# Fitting a minibinder to a gammaproteobacterial orphan protein

An arginine on a strand, just beyond a polar loop, marks the binding site on this target, an orphan protein from Gammaproteobacteria. Facing it is a 64-residue minibinder made of an N-terminal loop and two helices. Every structure and binding effect described here is a computational prediction, not a measurement.

Target sequence: MRKLGISIALLALAGCASTNYSDFDVSEAVISKLKINETHNLNERQHKLEISFDYEISEYVDANNLYNCSVQFLALDGTTISISNGKKSPCELNKAKGEKSIVWPTILDKAHSPSEEQLSKIKYPIEYFIAIHQRTGKNTNRIIGKSAIQVSTVKI

Starting binder: MREAFGGVKTEEGFRFQVAFQLRSFANMLENAPSPEERRELEEELREYLREARREAREFRRAAA

A model of the two together, with the target as the first chain:
Amino acid sequence: MRKLGISIALLALAGCASTNYSDFDVSEAVISKLKINETHNLNERQHKLEISFDYEISEYVDANNLYNCSVQFLALDGTTISISNGKKSPCELNKAKGEKSIVWPTILDKAHSPSEEQLSKIKYPIEYFIAIHQRTGKNTNRIIGKSAIQVSTVKI
Amino acid sequence: MREAFGGVKTEEGFRFQVAFQLRSFANMLENAPSPEERRELEEELREYLREARREAREFRRAAA
């Protein structure tokens, strides 16, 4: 029984998974003054990123829940892994130019129960970037801005 | 359609966007809470792939 999700991912994602992050050329949204503080206590399974930044969205459209940000974690195979913040709309952006502060748990935080397969795909030390998204449909969006790659100070 | 893929300047960037969205669909399909929601996701994925293939051809045509 070939897995439905795996089959779909292999058709498109395997080819695109080799795409280098540096070739990702979006600039409709700009992230600046990025500041990241890590809170960690691995004995208590705590690892959170405290993130703040300024942003500006070109050609901003004022509509509910149209713009959001996320933290995208890098996998060993060069793809990105989306690890949930655990909240419905954790990083809504509602201005053409503004500031945002969020707290985002990593895969090491007790907010998650990752499978062994998921853990094996993460690059360590953890690498990530902030992405700004624009919704394009009920379950679709596009990344319109991104930060530079960030590296966690937590060594495993 | 333009909203789905606008702002990307290169085929490599376009492929990154598609890969990102397809991984999101895969996760949603694996976790769909009902057969009806799974069917809706499959239809949306089919539409997305159709538009992505069309956009990929646009990049190849422009490169020629």
């Amino acid at each position: 029984m070939r897995k439905l999700g795996i089959s779909i991912a292999l058709l498109a994602l395997a080819g695109c998974a080799s795409t280098n992050y540096s070739d990702f050329d979006v600039s409709e949204a700009v992230i600046s003054k990025l500041k990241i503080n890590e809170t960690h206590n691995l004995n208590e399974r705590q690892h959170k990123l405290e993130i703040s930044f300024d942003y500006e969205i070109s050609e901003y459209v004022d509509a509910n829940n149209l713009y959001n940000c996320s933290v995208q974690f890098l996998a060993l195979d060069g793809t990105t892994i989306s690890i949930s913040n655990g909240k419905k709309s954790p990083c809504e952006l509602n201005k053409a130019k503004g500031e945002k502060s969020i707290v985002w748990p990593t895969i090491l935080d007790k907010a998650h129960s990752p499978s062994e397969e998921q853990l094996s795909k993460i690059k360590y030390p953890i690498e990530y970037f902030i992405a700004i998204h624009q919704r394009t449909g009920k379950n679709t969006n596009r990344i319109i801005g991104k930060s530079a790659i960030q590296v966690s100070t937590v060594k495993i | 359609m333009r909203e789905a893929f606008g702002g990307v300047k290169t085929e490599e960037g376009f492929r990154f966007q598609v890969a990102f969205q397809l991984r999101s669909f895969a996760n949603m399909l694996e976790n769909a809470p009902s057969p009806e929601e799974r069917r809706e996701l499959e239809e949306e994925l089919r539409e997305y792939l159709r538009e992505a293939r069309r956009e990929a051809r646009e990049f190849r045509r422009a490169a020629a």

The binder's N-terminal loop hydrogen-bonds to that arginine, Arg142, and to target Asp25. Helix 1 lies across target Phe24, Thr80, His133 and Ile143, and both helices meet the target loop from Lys138 to Thr140. Each candidate adds mutations to the running best, which is initially the starting binder.

## Around target Arg142 and the neighboring loops

The first candidate combines G7Y and Q17Y. Binder Gly7 only grazes the target, while Gln17 rests against target Phe24 and Arg142 and hydrogen-bonds to the Ile143 backbone. Modeling suggests that the binder loses much of its affinity. No reliable pose emerges, so new contacts cannot be assigned. Losing the glutamine's hydrogen bond is a plausible cause, though either ring might also crowd the site.

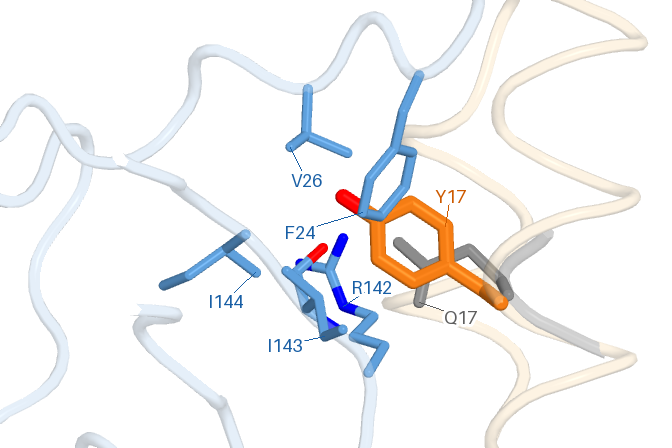
Q17Y is overlaid on the earlier pose near target Phe24, Arg142 and Ile143, with the old side chain gray, the new one orange and target residues blue. These views use one predicted model apiece and draw its polar contacts as dashes; the text follows the consensus of the predictions, so the two can differ.

The next candidate pairs G7K, at the same loop glycine, with M28N, replacing a helix 1 methionine that lies against target Asn139. Taken together, the mutations appear roughly binding-neutral in the model. Binder Lys7 forms a backbone hydrogen bond to target Glu28 and a salt bridge with Glu59, but Asn28 scarcely reaches target Asn139, and some contacts with Arg142 disappear. Gains and losses may cancel, and neither mutation is kept.

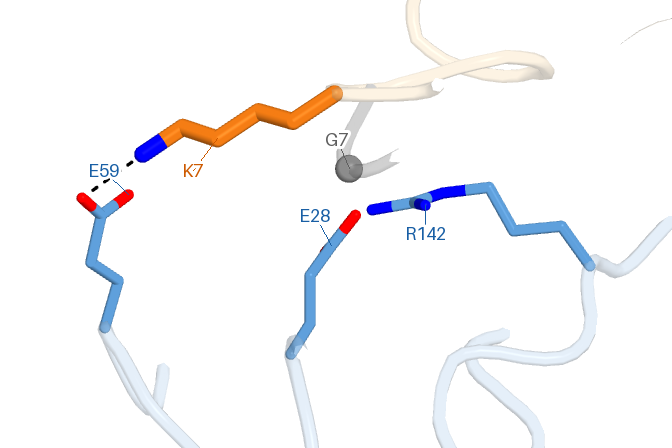
G7K is shown with target Glu28, Glu59 and Arg142.

M28Q changes only that methionine beside target Asn139. Once it is introduced, the design becomes a weaker predicted binder. Gln28 keeps the packing and adds a hydrogen bond to the Asn139 backbone, while binder Phe20 loses touch with target Gln72. A polar group must shed water to form such a bond, so the addition may bring no net benefit.

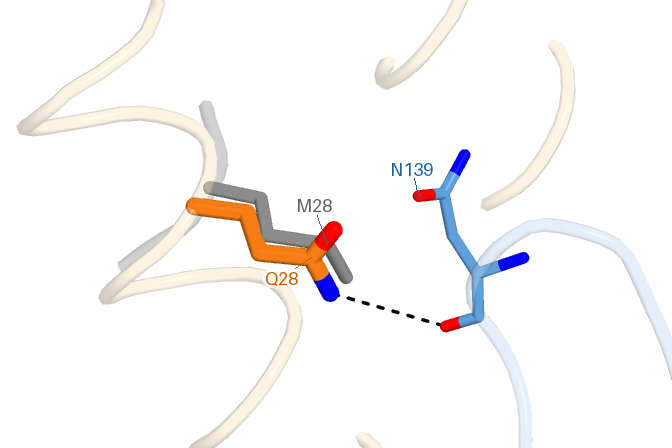
M28Q is shown beside target Asn139.

F5L changes a loop residue with no lasting target contact, and its partner G13N changes a helix 1 glycine that brushes target Asp23 and Asp25. Relative to the running best, the pair leaves the predicted association about the same and is set aside. Leu5 finds no partner, and Asn13 only skims target Val26. In a shifted pose, binder Phe16 gains target Tyr21 while binder Thr10 releases Asp25, perhaps an even trade.

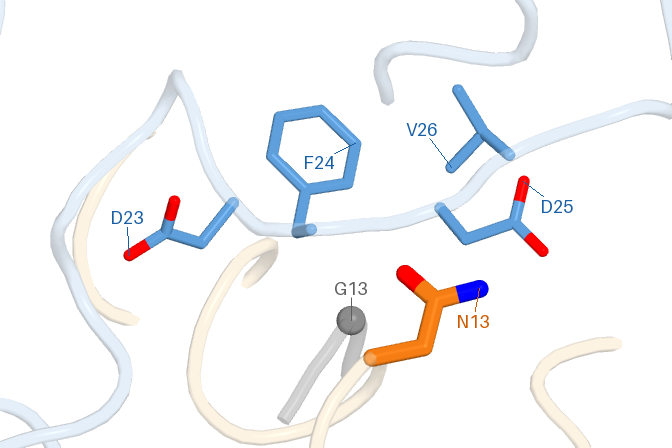
G13N is shown with target Asp23, Phe24, Asp25 and Val26.

F25A removes a helix 1 ring that lies against target Thr140. Modeling suggests a large loss of affinity, and the binder can no longer be placed with confidence. This lone mutation implicates Phe25 directly: its ring probably covers the target loop in a way that a methyl group cannot.

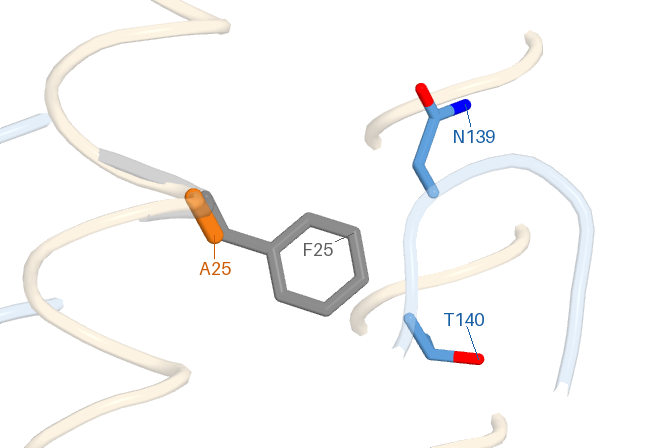
F25A is overlaid on the earlier pose beside target Asn139 and Thr140.

A4F enlarges a loop alanine that lightly touches target Thr136 and Arg142, while S24Q replaces a helix 1 serine with no stable partner. Together they appear to favor binding in the model, and this candidate becomes the running best. Phe4 settles against target Thr136 and Thr140, whereas Gln24 remains unengaged. A ring covering threonine methyl groups is a likely explanation, although neither mutation is tested alone.

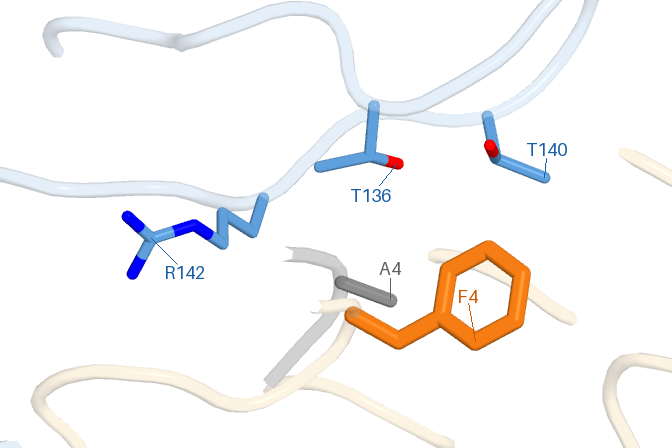
A4F is shown with target Thr136, Thr140 and Arg142.

## The middle of helix 1 and its flanks

F20Y adds a hydroxyl to the ring lying on target His133 and Ile143, and R23N shortens a side chain resting on target Thr79. With both introduced, the design becomes a tighter predicted binder and the new running best. Tyr20 keeps the ring's contacts, adds packing with target Gln72 and Asn141, and hydrogen-bonds to His133 and Asn141. Binder Asn23 just reaches target Thr80, and binder Gln24 now bonds to target Ser82. Tyrosine seems suited to this partly greasy, partly polar patch, but the gain belongs to the pair.

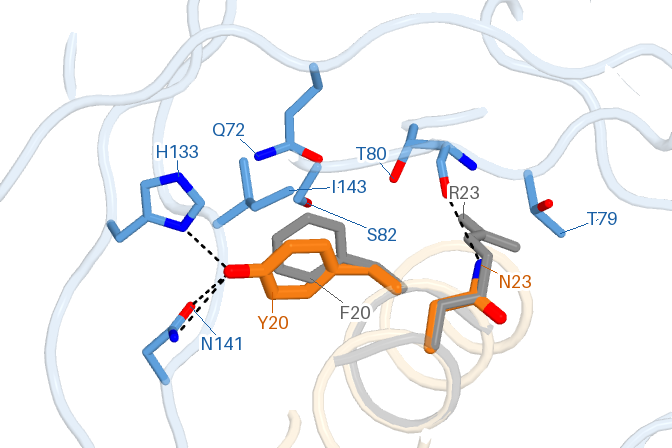
F20Y and R23N are shown with target Gln72, Thr79, Thr80, His133, Asn141 and Ile143, with the old binder overlaid on the new pose.

G6P replaces the loop glycine whose backbone bonds to target Arg142, and L29I alters a helix 1 leucine that grazes target Leu4. Relative to the running best, they weaken the predicted association. Pro6 keeps the bond and meets target Thr136, while Ile29 has no lasting contact. The pose shifts and gives up contacts with target Asp23 and Asp25, possibly because proline restricts a loop that needs glycine's flexibility.

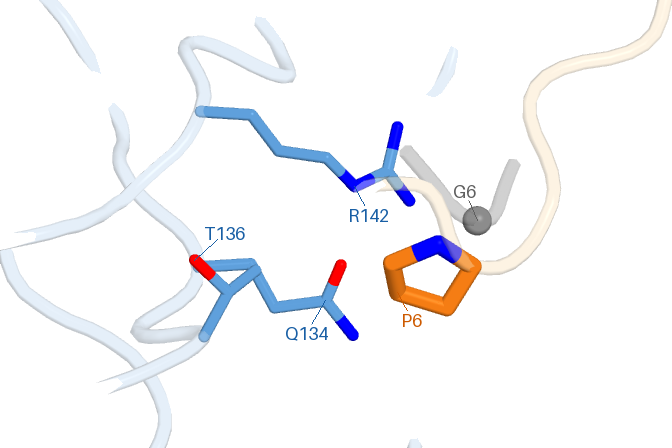
G6P is shown with target Gln134, Thr136 and Arg142, with the old binder overlaid on the new pose.

E42D and L49P change helix 2 residues that have no steady hold on the target. Modeling suggests that affinity falls sharply. Asp42 stays out of contact and Pro49 merely brushes target Ile6 and Leu10, while binder Phe16 loses target Thr80. The likelier damage is internal, since proline lacks the backbone NH that a helix uses for hydrogen bonding.

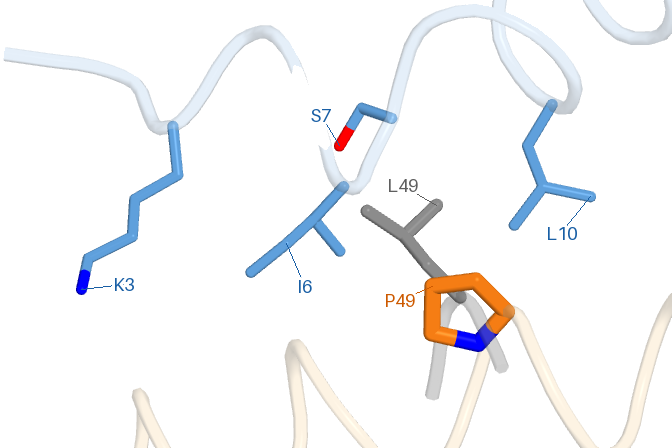
L49P is shown with target Lys3, Ile6, Ser7 and Leu10.

In helix 1, R15T shortens an arginine lying on target Ala14 and Cys16, and N23Y enlarges the asparagine near target Thr80. Taken together, they appear to disfavor binding strongly in the model. Thr15 hardly reaches target Ala17, and Tyr23 leans on target Leu11. The binder shifts, gaining contacts with target Leu10 and Ala14 while its loop loses contacts with Thr140, Arg142 and Asp25. The new packing apparently cannot repay that displacement.

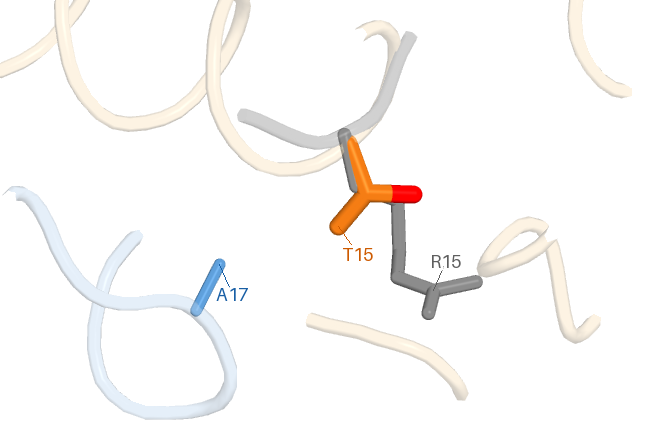
R15T is shown near target Ala17, with the old binder overlaid on the new pose.

F16I and Y20A remove two helix 1 rings. Phe16 nestles among target Asn20, Tyr21, Phe24, Thr80 and Phe129, and Tyr20 occupies the patch around target His133. Once both are replaced, the design becomes a far weaker predicted binder. Ile16 still meets target Thr19, Tyr21 and Phe24, but Ala20 only grazes target Ile143 and makes none of the tyrosine's hydrogen bonds. Lost aromatic packing probably contributes too, though the effect cannot be divided between the positions.

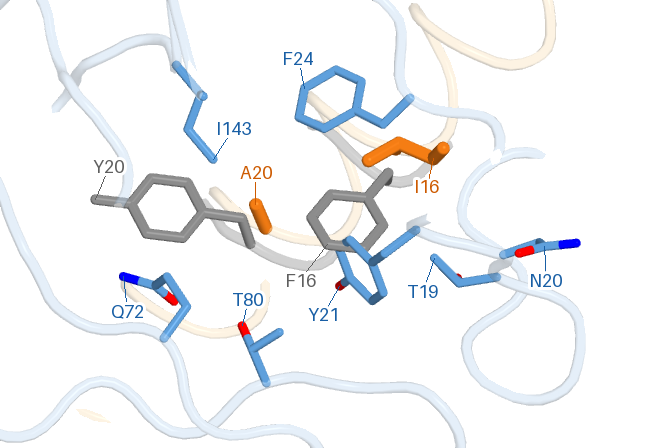
F16I and Y20A are shown with target Thr19, Asn20, Tyr21, Phe24, Gln72, Thr80 and Ile143.

E3Y replaces a loop glutamate that skims target Thr136 and Arg142, and V18I enlarges a helix 1 valine with no stable partner. Relative to the running best, the pair weakens the computed association. Neither new side chain engages the target, and the binder's loop loses contacts with target Thr140 and Asp25. The effect may therefore be indirect, through the way that loop sits.

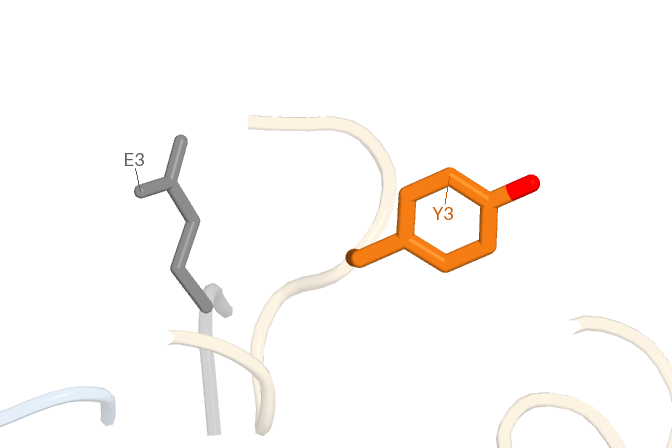
E3Y is shown with no target residue close enough to be drawn.

Y20M replaces the tyrosine bonded to target His133 and Asn141, and Q24T replaces the glutamine bonded to target Ser82. Modeling suggests that the binder loses a great deal of affinity. Met20 still lies against target Gln72 and Ile143, but Thr24 has no lasting contact, and those hydrogen bonds are gone. Alongside the Y20A candidate, this suggests a need for tyrosine's ring and hydroxyl, although a second mutation complicates each case.

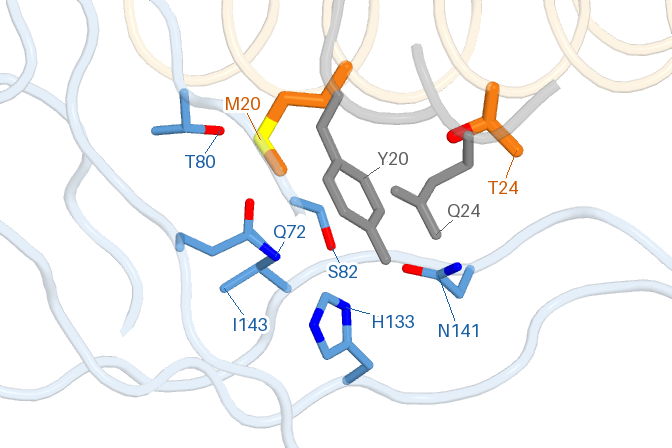
Y20M and Q24T are shown with target Gln72, Ser82, His133, Asn141 and Ile143.

## The start of helix 1 and the interface rim

G6Y replaces the glycine bonded to target Arg142, and R15S trims the arginine on target Ala14 and Cys16. In combination, they appear to disfavor modeled binding by a wide margin. The pose shifts, leaving Tyr6 without a partner and Ser15 only brushing target Thr19. Both positions also change in earlier candidates that fare poorly, which hints that a flexible residue at 6 and a long one at 15 help seat the binder.

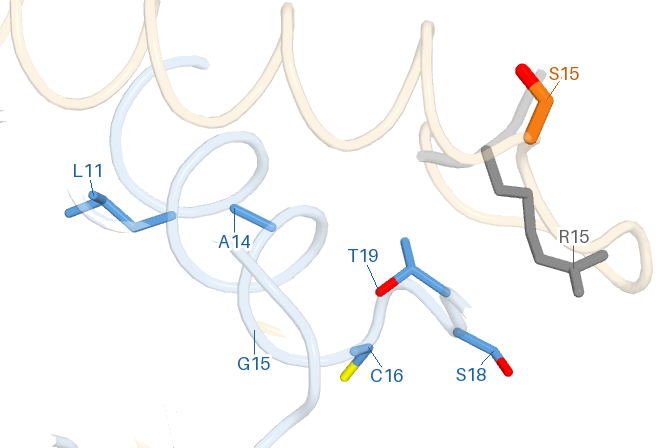
R15S is shown with target Leu11, Ala14, Cys16 and Thr19.

G13D changes the glycine early in helix 1 that lightly touches target Asp23, Phe24 and Asp25. Once it is introduced, the design becomes a tighter predicted binder and takes over as the running best. Asp13 itself only grazes target Phe24 and Val26, so its own contacts do not explain the gain. The pose shifts: binder Phe16 gains target Asp23, binder Asn23 gains target Thr79, and binder Leu49 gains target Ile6, while the loop's bonds to target Asp25 are lost. Since similarly sized asparagine is neutral here alongside F5L, the charge may encourage this reseating, though the two designs differ elsewhere too.

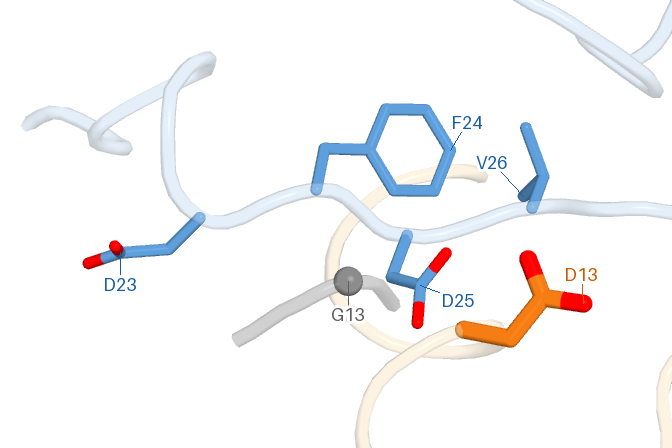
G13D is shown with target Asp23, Phe24, Asp25 and Val26.

E11M replaces a helix 1 glutamate with no lasting contact, and R53H replaces a helix 2 arginine that skims target Ile6 and Leu10. Relative to the running best, they scarcely alter the predicted association and are not kept. Neither new residue engages the target, and the packing lost elsewhere seems to cost little.

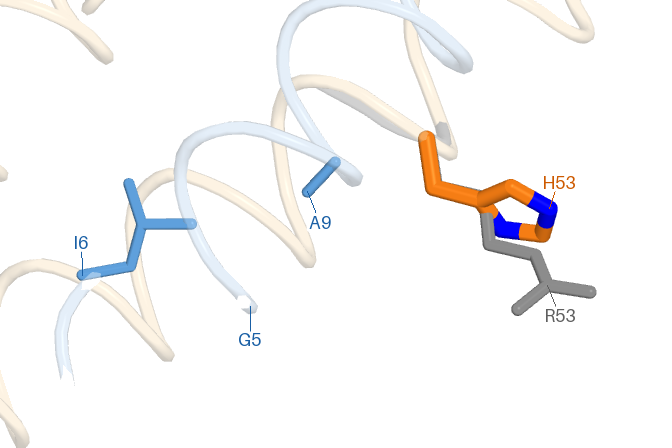
R53H is shown with target Gly5, Ile6 and Ala9.

R54E reverses the charge of a helix 2 residue with no stable target partner. Taken on its own, it appears binding-neutral in the model, and the running best stands. Glu54 is equally unengaged, which probably explains the tolerance.

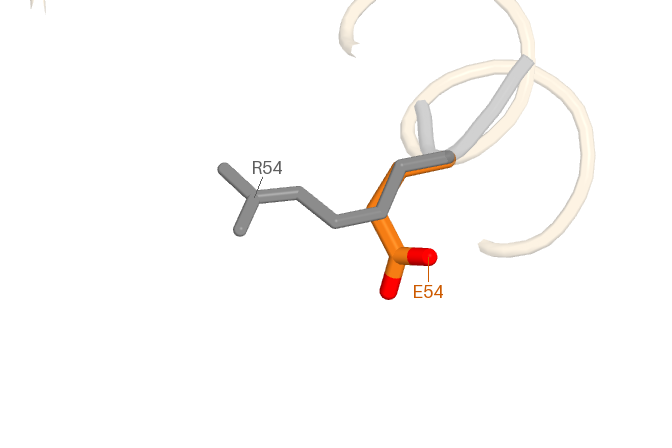
R54E is shown with no target residue close enough to be drawn.

## The whole interface

The best design overall is the G13D candidate, which also carries A4F, F20Y, R23N and S24Q. It is predicted to bind far better than the starting binder, and its interface is modeled with confidence.

Final binder: MREFFGGVKTEEDFRFQVAYQLNQFANMLENAPSPEERRELEEELREYLREARREAREFRRAAA

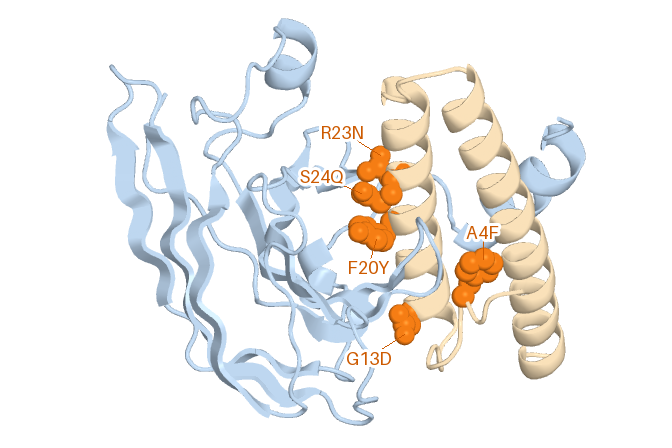
The final complex shows the target in pale blue and the binder in pale orange, with side chains that differ from the start as orange spheres.

The predictions favor an aromatic face on binder helix 1: Phe16 against target Tyr21 and Phe24, Tyr20 on target His133 and Ile143 with a hydrogen bond to Asn141, and Phe25 over target Thr140. Between these rings, binder Gln17 and Gln21 offer amides to the target backbone at Ile143, Asn139 and Asn141. The case for Phe25 is the most direct, since the other rings are only changed in paired mutations.

Around that core, the predictions favor a ring at binder position 4, glycine at 6, aspartate at 13 and a long side chain such as arginine at 15. Methionine fares better than glutamine at 28, where it joins binder Leu41 and Glu44 around target Asn139, and binder Glu40 pairs with target Lys138. Binder positions 11, 53 and 54 tolerate the mutations tried. The predictions argue against stripping the central rings, placing proline in the loop or helix 2, and introducing tyrosine at binder positions 3, 6, 7, 17 or 23, although most of these cautions rest on paired mutations.